The target is a transcription elongation factor GreA/GreB C-terminal domain-containing protein from Flavobacteriaceae.

Target sequence: MKHNELIIEENEFELLKKIINSPQKKTDNVYKQSVRRLENELKSAKILKNEEMPADIVRINSSITVKIEPNLIRDFKIVFPEKSNITQNKLSILSPMALALYGYSVNDEISWQFPSGINKIKILKVQ

Starting nanobody, numbered sequentially along the chain: QVQLQESGGGSVQAGGSLRLSCVASGSIISIYVMDWYRQAPGKQRELVAGIDPLGRASYGDFVKGRFTISRDNAKNTVYLQMDSLKPEDTAVYYCAAVDQAYLGAESYYWGHGTQVTVSS

Folding the sequences together gives this model.
């Protein structure tokens, strides 16, 4: 991980705490692992004002480009739940994929089990 | 949930072309990333191509410009145009619909596959 700790904006910190501490209807293993990761990282998170946030960190309202090996490119935007629109690649922060990528940075690589075997997701761009 | 049916496979000589189609029912494809995978006997499935809801296409390295993925949301269909075919392309080709909100195998809805055989 490019940053050795979670760097998070104050309002997003409060939202993520609510998400992690709320009952969830989803039992997806990716969701559970992501919640557990974020719960641990929030304990020692560095909290910044919005204008101080590094530009390369995945957060709410980020537009993200990822590379999945061998060279599949996927683009999406992480949004608040009420702004979700799958046909426009707008994924809720509550989704397993959004939570799994939250707080990672450009050039971070995350290993995942795909139908073709274990492959990496590389974050190419965050806007 | 979405059901997928591939067609257009068959036998062709090396250097030939085939066009695969994947027709979806039970849901609209405009909400999915649509992928083509292939699997040769004794090997794992490998990603061939993918196309997102906004029409951005990506390809596996072995494709090297020989294949083109496209989608027609009005017909609820995704295509794979396969040109300059090689014997190494011999495999069962599978269409997949991928729910981007998830990662991993649970996000995939699979077709039944169509055989492509390329003779030297």
């Amino acid at each position: 991980m490019k940053h050795n700790e979670l760097i998070i904006e104050e309002n997003e910190f409060e939202l993520l705490k609510k998400i992690i501490n709320s009952p969830q209807k989803k039992t997806d293993n990716v969701y559970k692992q992501s919640v557990r990761r974020l719960e641990n990282e929030l304990k020692s998170a560095k909290i910044l004002k919005n204008e101080e946030m590094p530009a390369d960190i995945v957060r709410i309202n980020s537009s993200i480009t990822v590379k999945i090996e061998p060279n599949l490119i996927r683009d999406f935007k992480i949004v608040f739940p009420e702004k979700s629109n799958i046909t426009q690649n707008k994924l809720s922060i509550l989704s397993p994929m959004a939570l799994a990528l939250y707080g990672y940075s450009v050039n971070d690589e995350i290993s995942w089990q795909f139908p073709s075997g274990i492959n990496k997701i590389k974050i190419l761009k965050v806007q | 949930q979405v059901q997928l049916q591939e067609s257009g496979g068959g036998s062709v000589q090396a250097g030939g072309s085939l066009r695969l189609s994947c027709v979806a029912s039970g849901s609209i494809i405009s909400i999915y990333v649509m992928d083509w995978y292939r699997q040769a006997p004794g090997k794992q499935r490998e990603l061939v191509a993918g196309i997102d809801p906004l029409g951005r296409a990506s390809y596996g390295d072995f494709v090297k410009g020989r294949f083109t993925i496209s989608r027609d949301n009005a017909k609820n269909t995704v295509y794979l145009q396969m040109d300059s075919l090689k014997p190494e392309d011999t495999a069962v080709y599978y269409c997949a619909a991928v729910d981007q909100a998830y990662l991993g195998a649970e996000s995939y809805y699979w077709g039944h596959g169509t055989q492509v055989t390329v003779s030297s």

Every structure and binding outcome here is a computed prediction rather than a measurement.

## Candidate 1: Asp52Glu and Leu103Phe

Changing the binder with Asp52Glu and Leu103Phe seems to hurt predicted binding. Asp52 in CDR2 only grazes the target, while Leu103 in CDR3 nestles against target Met97, Trp112 and Ile121. A rigid ring may fit that hydrophobic patch less well, but no reliable model of the complex emerges. The starting design remains the running best.

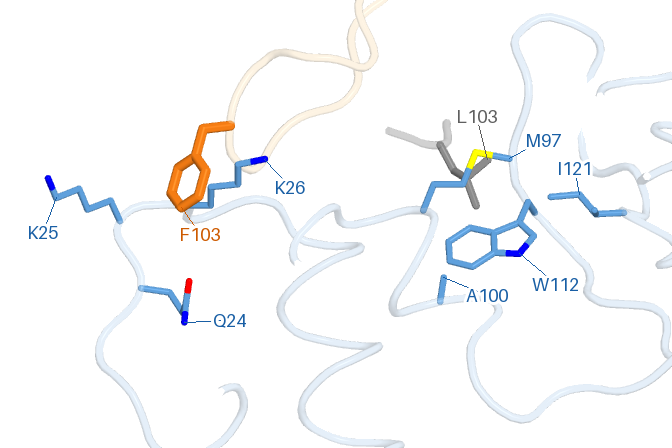
Leu103Phe overlaid on the earlier pose near target Met97, Trp112 and Ile121, with the old side chain gray, the new one orange and target residues blue. The close-ups each come from a single predicted structure, whose polar contacts are dashed; the description keeps to bonds found in a majority of the models.

## Candidate 2: Val33Thr and Asp35Phe

Should the binder carry Val33Thr and Asp35Phe, its affinity is predicted to fall sharply. Both CDR1 positions face target Arg74, which Val33 brushes and Asp35 holds in a salt bridge. The candidate's placement is uncertain, but phenylalanine cannot replace that charge pairing.

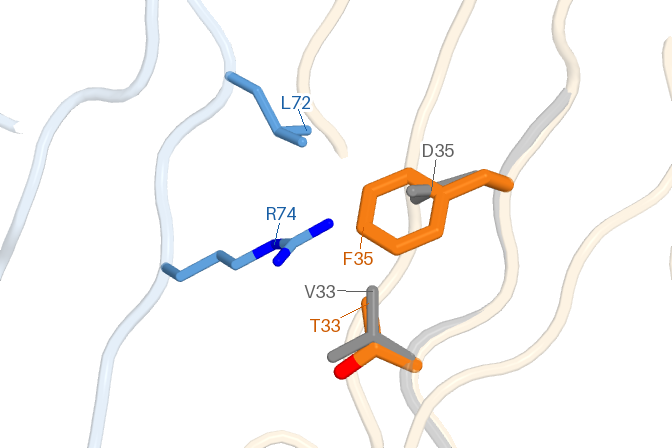
Asp35Phe and Val33Thr overlaid on the earlier pose, beside target Leu72 and Arg74.

## Candidate 3: Asp52Leu and Tyr102Lys

The computed outcome for Asp52Leu and Tyr102Lys, compared with the running best, is a loss. Tyr102 in CDR3 rests on target Asp28 and Pro96. Lysine could in principle pair with the aspartate, but it gives up a ring well suited to lying against proline. With no dependable structure, either substitution could be responsible.

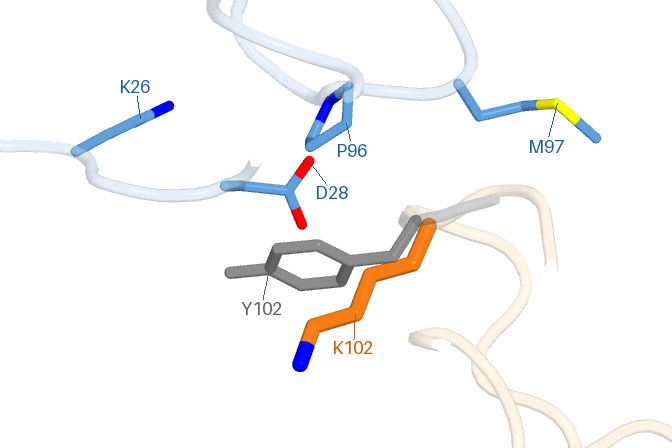
Tyr102Lys near target Asp28 and Pro96.

## Candidate 4: Gly104Arg and Ala105Glu

The outcome of Gly104Arg and Ala105Glu is a predicted gain in binding. The small original CDR3 residues hardly reach target Gln113. Now Arg104 lies against target Val30 and Trp112 and forms a salt bridge with Asp28, while binder Glu105 meets target Pro115.

Nearby, binder Tyr102 and Leu103 give up some packing, but binder Glu106 no longer sits close to the like-charged target Asp28. Longer reach and better charge matching plausibly explain the gain. Both substitutions carry forward.

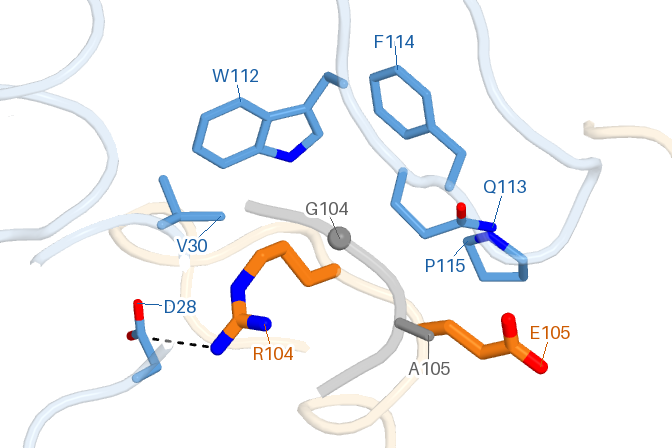
Gly104Arg and Ala105Glu with target Asp28, Val30, Trp112 and Pro115.

## Candidate 5: Leu54Met and Gln100Gly

When Leu54Met and Gln100Gly are introduced, the modelled complex is much weaker. In the running best, Leu54 in CDR2 touches target Gln88 and Asn89, and Gln100 in CDR3 leans on target Phe76. Glycine removes that side chain and may loosen the loop, though the new geometry is too uncertain to tell.

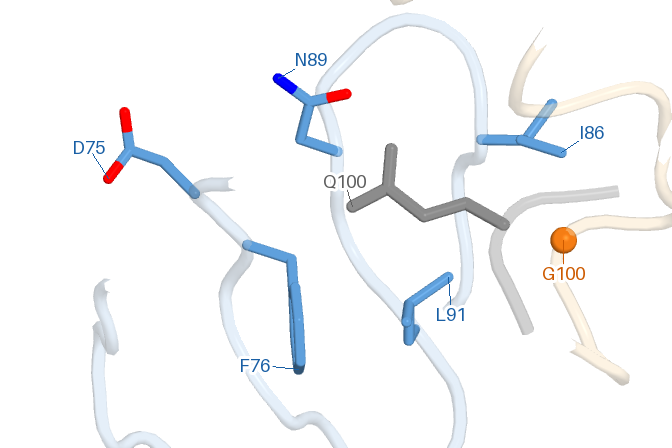
Gln100Gly near target Phe76, Asn89 and Leu91.

## Candidate 6: Pro53Trp and Asp99Glu

The Pro53Trp and Asp99Glu pair seems to hurt predicted binding badly. Binder Pro53 sits against target Thr87, while binder Asp99 skims target Ile86. No clear binding mode emerges, perhaps because bulky tryptophan cannot stand in for a compact proline that shapes CDR2.

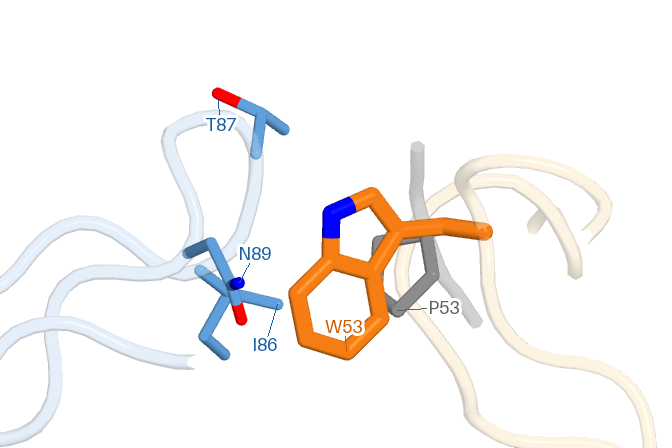
Pro53Trp beside target Ile86, Thr87 and Asn89.

## Candidate 7: Ile31Asn and Ser58Asn

With Ile31Asn and Ser58Asn, the binder's affinity is expected to fall steeply. Position 31 in CDR1 stays on the fringe. Ser58 in CDR2 fits against target Leu72 and Ile73, hydrogen bonding to the Ile73 backbone and to Arg74. Asparagine keeps the backbone bond but loses the Arg74 bond and the Ile73 packing, suggesting a poorer fit along this strand that new contacts elsewhere do not offset.

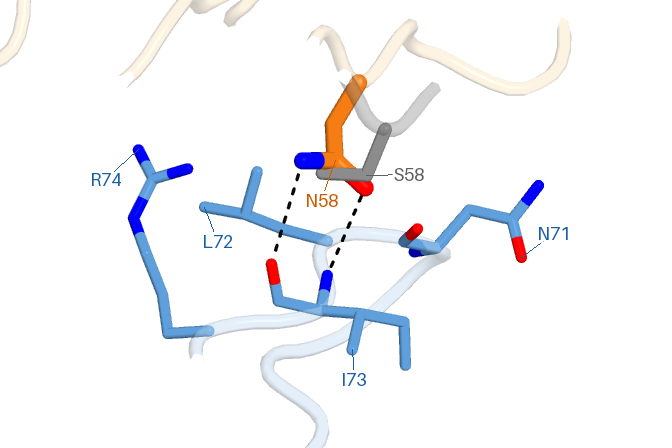
Ser58Asn alongside target Leu72, Ile73 and Arg74.

## Candidate 8: Pro53Ile and Ser58Tyr

Against the running best, Pro53Ile and Ser58Tyr give a large predicted loss. Isoleucine removes proline's backbone constraint beside target Thr87, and tyrosine is probably too long to put its hydroxyl where serine meets the target strand. Both ideas are tentative, since the binder cannot be placed reliably.

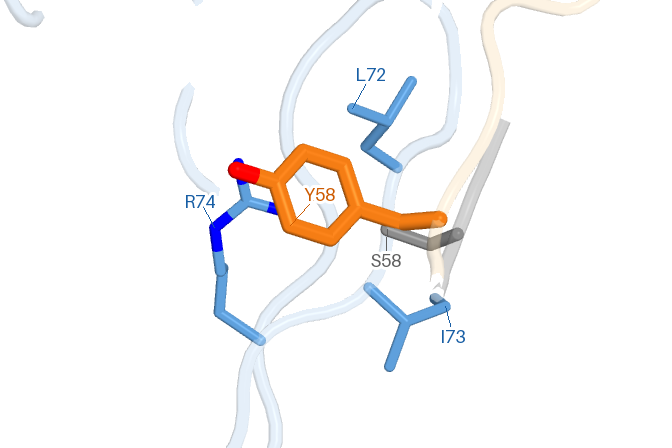
Ser58Tyr overlaid on the earlier pose, with target Leu72, Ile73 and Arg74.

## Candidate 9: Ser30Asp and Arg104Glu

The outcome of Ser30Asp and Arg104Glu is a loss of computed binding. Binder position 30 just brushes target Thr87 either way. Binder Glu104 still reaches target Val30 and even bonds to its backbone, but it leaves target Trp112 and puts a negative charge beside Asp28. Turning a salt bridge into repulsion is the likely cost.

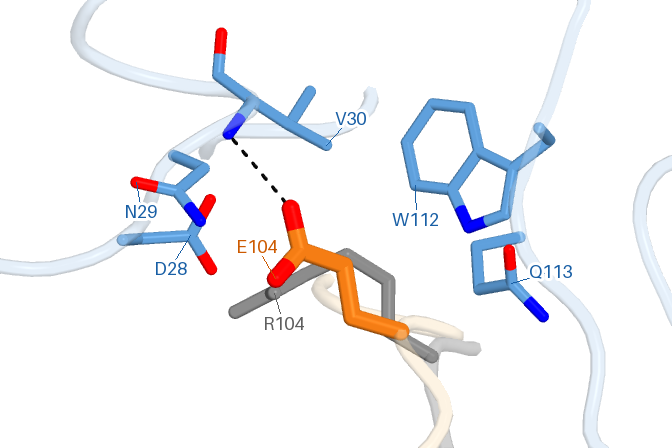
Arg104Glu near target Asp28, Val30 and Trp112.

## Candidate 10: Asp35Tyr and Ala101Tyr

When Asp35Tyr and Ala101Tyr go in, the predicted complex is far weaker. Target Arg74 again loses its acidic partner. Ala101 in CDR3 lies close enough to target Met97 for their backbones to hydrogen bond, so a large ring may also crowd that spot. There is no trustworthy structure to check this against.

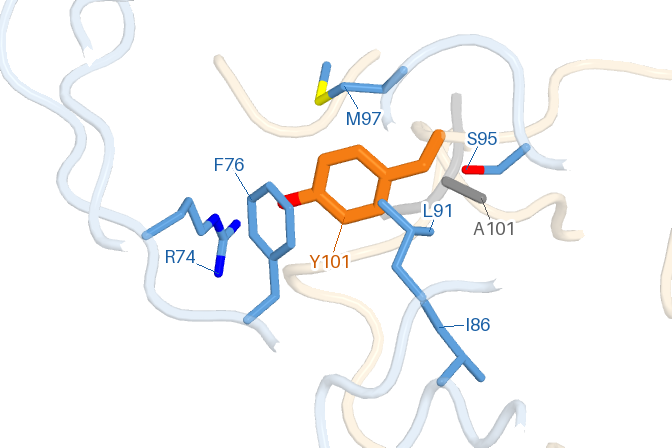
Ala101Tyr among target Phe76, Leu91 and Met97.

## Candidate 11: Ile31Gly and Arg56Lys

The Ile31Gly and Arg56Lys pair seems to help predicted binding. Binder Gly31, like isoleucine, only skirts target Ile86 and Thr87. Lys56 in CDR2 keeps the salt bridge to target Asp75, with less packing than arginine. These contacts do not explain the gain. Both substitutions join the running best.

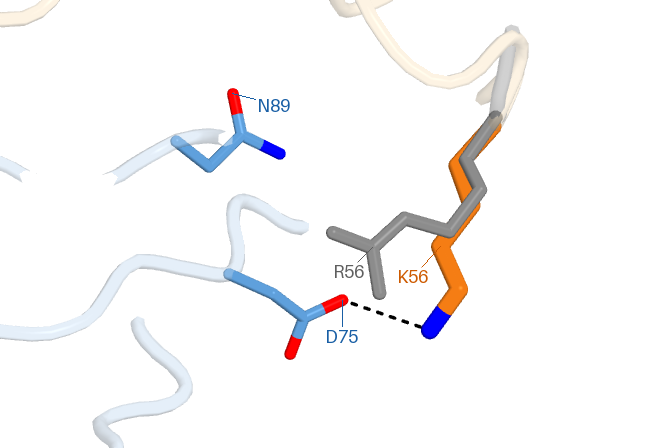
Arg56Lys beside target Asp75 and Asn89.

## Candidate 12: Gln100Glu and Glu105Ala

Should the binder carry Gln100Glu and Glu105Ala, its modelled affinity drops sharply. Glu100 stays on target Phe76 but loses glutamine's hydrogen bond to target Asn89, perhaps because a carboxylate cannot donate one. Binder Ala105 keeps touching target Pro115 and adds a backbone bond to Gln113, while binder Ala101 slips off target Leu91. Either substitution may contribute.

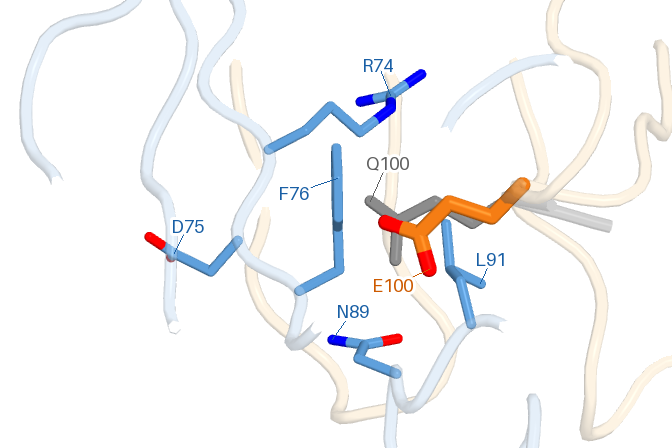
Gln100Glu with target Asp75, Phe76 and Asn89.

## Candidate 13: Gly31Tyr and Asp35Gly

For Gly31Tyr and Asp35Gly, the computed result relative to the running best is a heavy loss. Tyrosine adds bulk at the rim near target Ile86 and Thr87, and glycine deletes the carboxylate that pairs with target Arg74. The arrangement is unresolved, but the missing salt bridge is a recurring suspect.

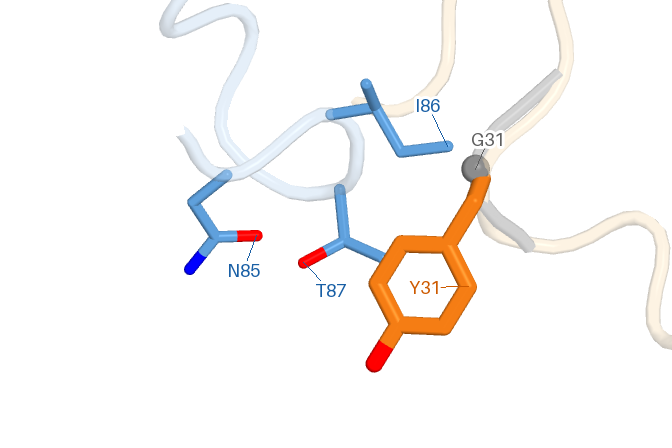
Gly31Tyr overlaid on the earlier pose, near target Asn85, Ile86 and Thr87.

## Candidate 14: Leu54Arg and Arg104Pro

The outcome of Leu54Arg and Arg104Pro is a predicted loss of binding. Binder Arg54 retains contact with target Asn89 but not Gln88. Binder Pro104 stays on target Trp112 and trades Val30 for Phe114. A hydrogen bond from binder Asp52 to target Asn89 also disappears, so the cost may be spread across both loops.

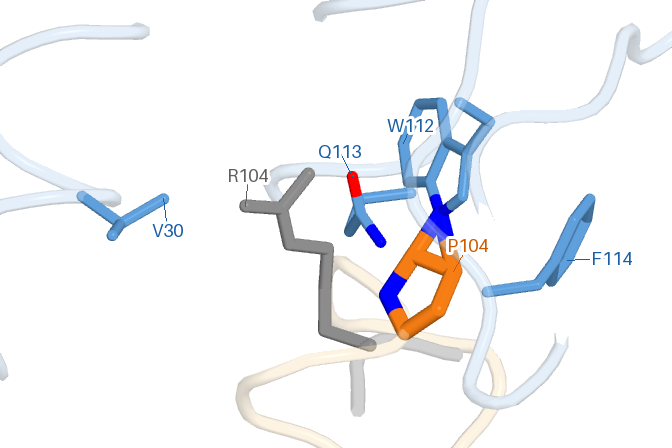
Arg104Pro near target Val30, Trp112 and Phe114.

## Candidate 15: Asp35Ser and Leu103Val

When Asp35Ser and Leu103Val are introduced, the complex is expected to be much weaker. Serine is polar but offers target Arg74 no charge, and valine may be too short to reach target Met97 and Phe114 as leucine does. The model settles on no convincing orientation.

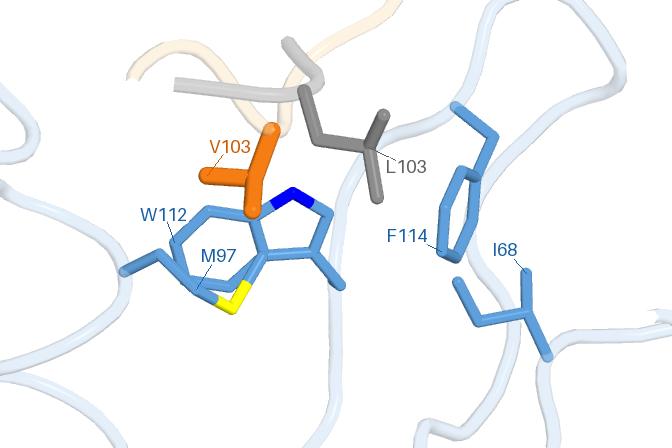
Leu103Val overlaid on the earlier pose, with target Met97, Trp112 and Phe114.

## Candidate 16: Gly31Ser and Glu105Gly

The Gly31Ser and Glu105Gly pair seems to hurt computed binding severely. Binder Ser31 gains contact with target Ile86, but binder Gly105 scarcely reaches target Pro115, and binder Ala101 loses target Leu91. Lost packing and a floppier CDR3 are plausible causes.

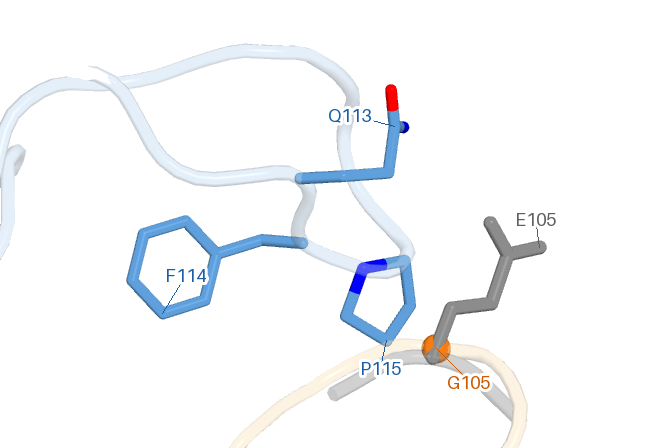
Glu105Gly beside target Gln113, Phe114 and Pro115.

## Candidate 17: Asp99Leu and Glu105Leu

Should the binder carry Asp99Leu and Glu105Leu, its affinity is predicted to rise. Leu99 touches target Ile86 less than aspartate does, whereas Leu105 covers target Gln113 as well as Pro115. Binder Gln100 also shifts from target Phe76 to Leu91. A nonpolar side chain may suit the surface around Pro115, though shedding negative charge could matter too. Both substitutions carry forward.

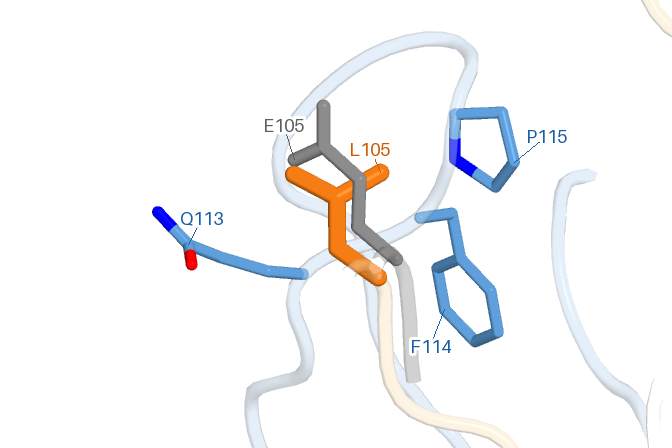
Glu105Leu with target Gln113, Phe114 and Pro115.

## Candidate 18: Ser58Val and Leu105Asn

The modelled outcome for Ser58Val and Leu105Asn, set against the running best, is a loss. Binder Val58 keeps touching target Leu72 but loses the hydrogen bond to the Ile73 backbone. Binder Asn105 adds contact with target Phe114 and a backbone bond to Gln113, while binder Gln100 loses its bond to target Asn89. The missing serine hydroxyl may outweigh the additions, and the running best stands.

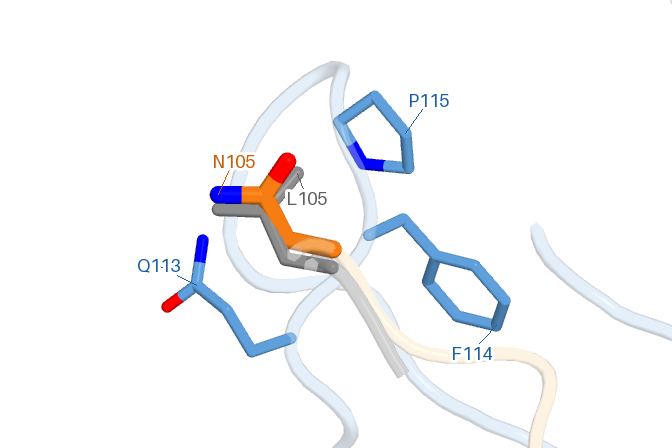
Leu105Asn near target Gln113, Phe114 and Pro115.

## What this target wants

The overall best is candidate 17, predicted to bind far better than the start. It carries Ile31Gly, Arg56Lys, Asp99Leu, Gly104Arg and Ala105Leu.

Final sequence: QVQLQESGGGSVQAGGSLRLSCVASGSIISGYVMDWYRQAPGKQRELVAGIDPLGKASYGDFVKGRFTISRDNAKNTVYLQMDSLKPEDTAVYYCAAVLQAYLRLESYYWGHGTQVTVSS

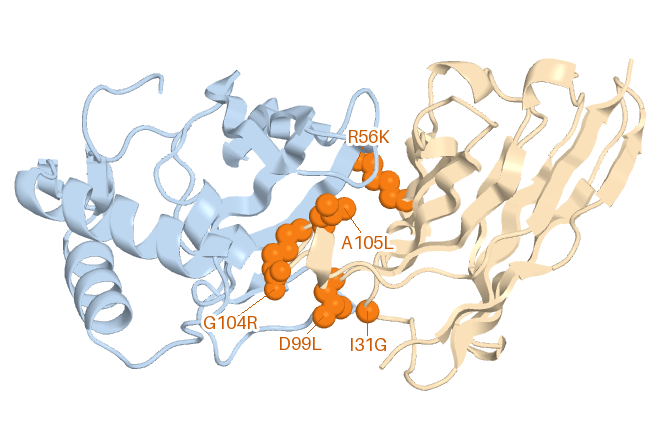
The final complex, with the target pale blue, the binder pale orange and side chains that differ from the start as orange spheres.

Because the substitutions come in pairs, each position's preference is an inference. Along the target strand from Leu72 to Asp75, the predictions favor matched polar partners on the binder: Asp35 for target Arg74, a positive residue at 56 for target Asp75, and a small hydroxyl at 58 for the target Ile73 backbone. Near the target's Thr87 to Asn89 loop, they favor keeping binder Pro53, Leu54 and the neutral amide of Gln100.

Further along CDR3, they favor small Ala101 and aliphatic Leu103 against target Met97, Tyr102 on target Pro96, and Arg104 near target Asp28. Binder Leu105 joins Tyr37, Tyr108 and Trp110 in a largely hydrophobic cradle for target Pro115.

In the binder, the predictions argue against removing the acid at 35, replacing Ser58 with anything larger, adding bulky rings at 53 or 101, placing a negative charge at 100 or 104, and trimming 100 or 105 to glycine.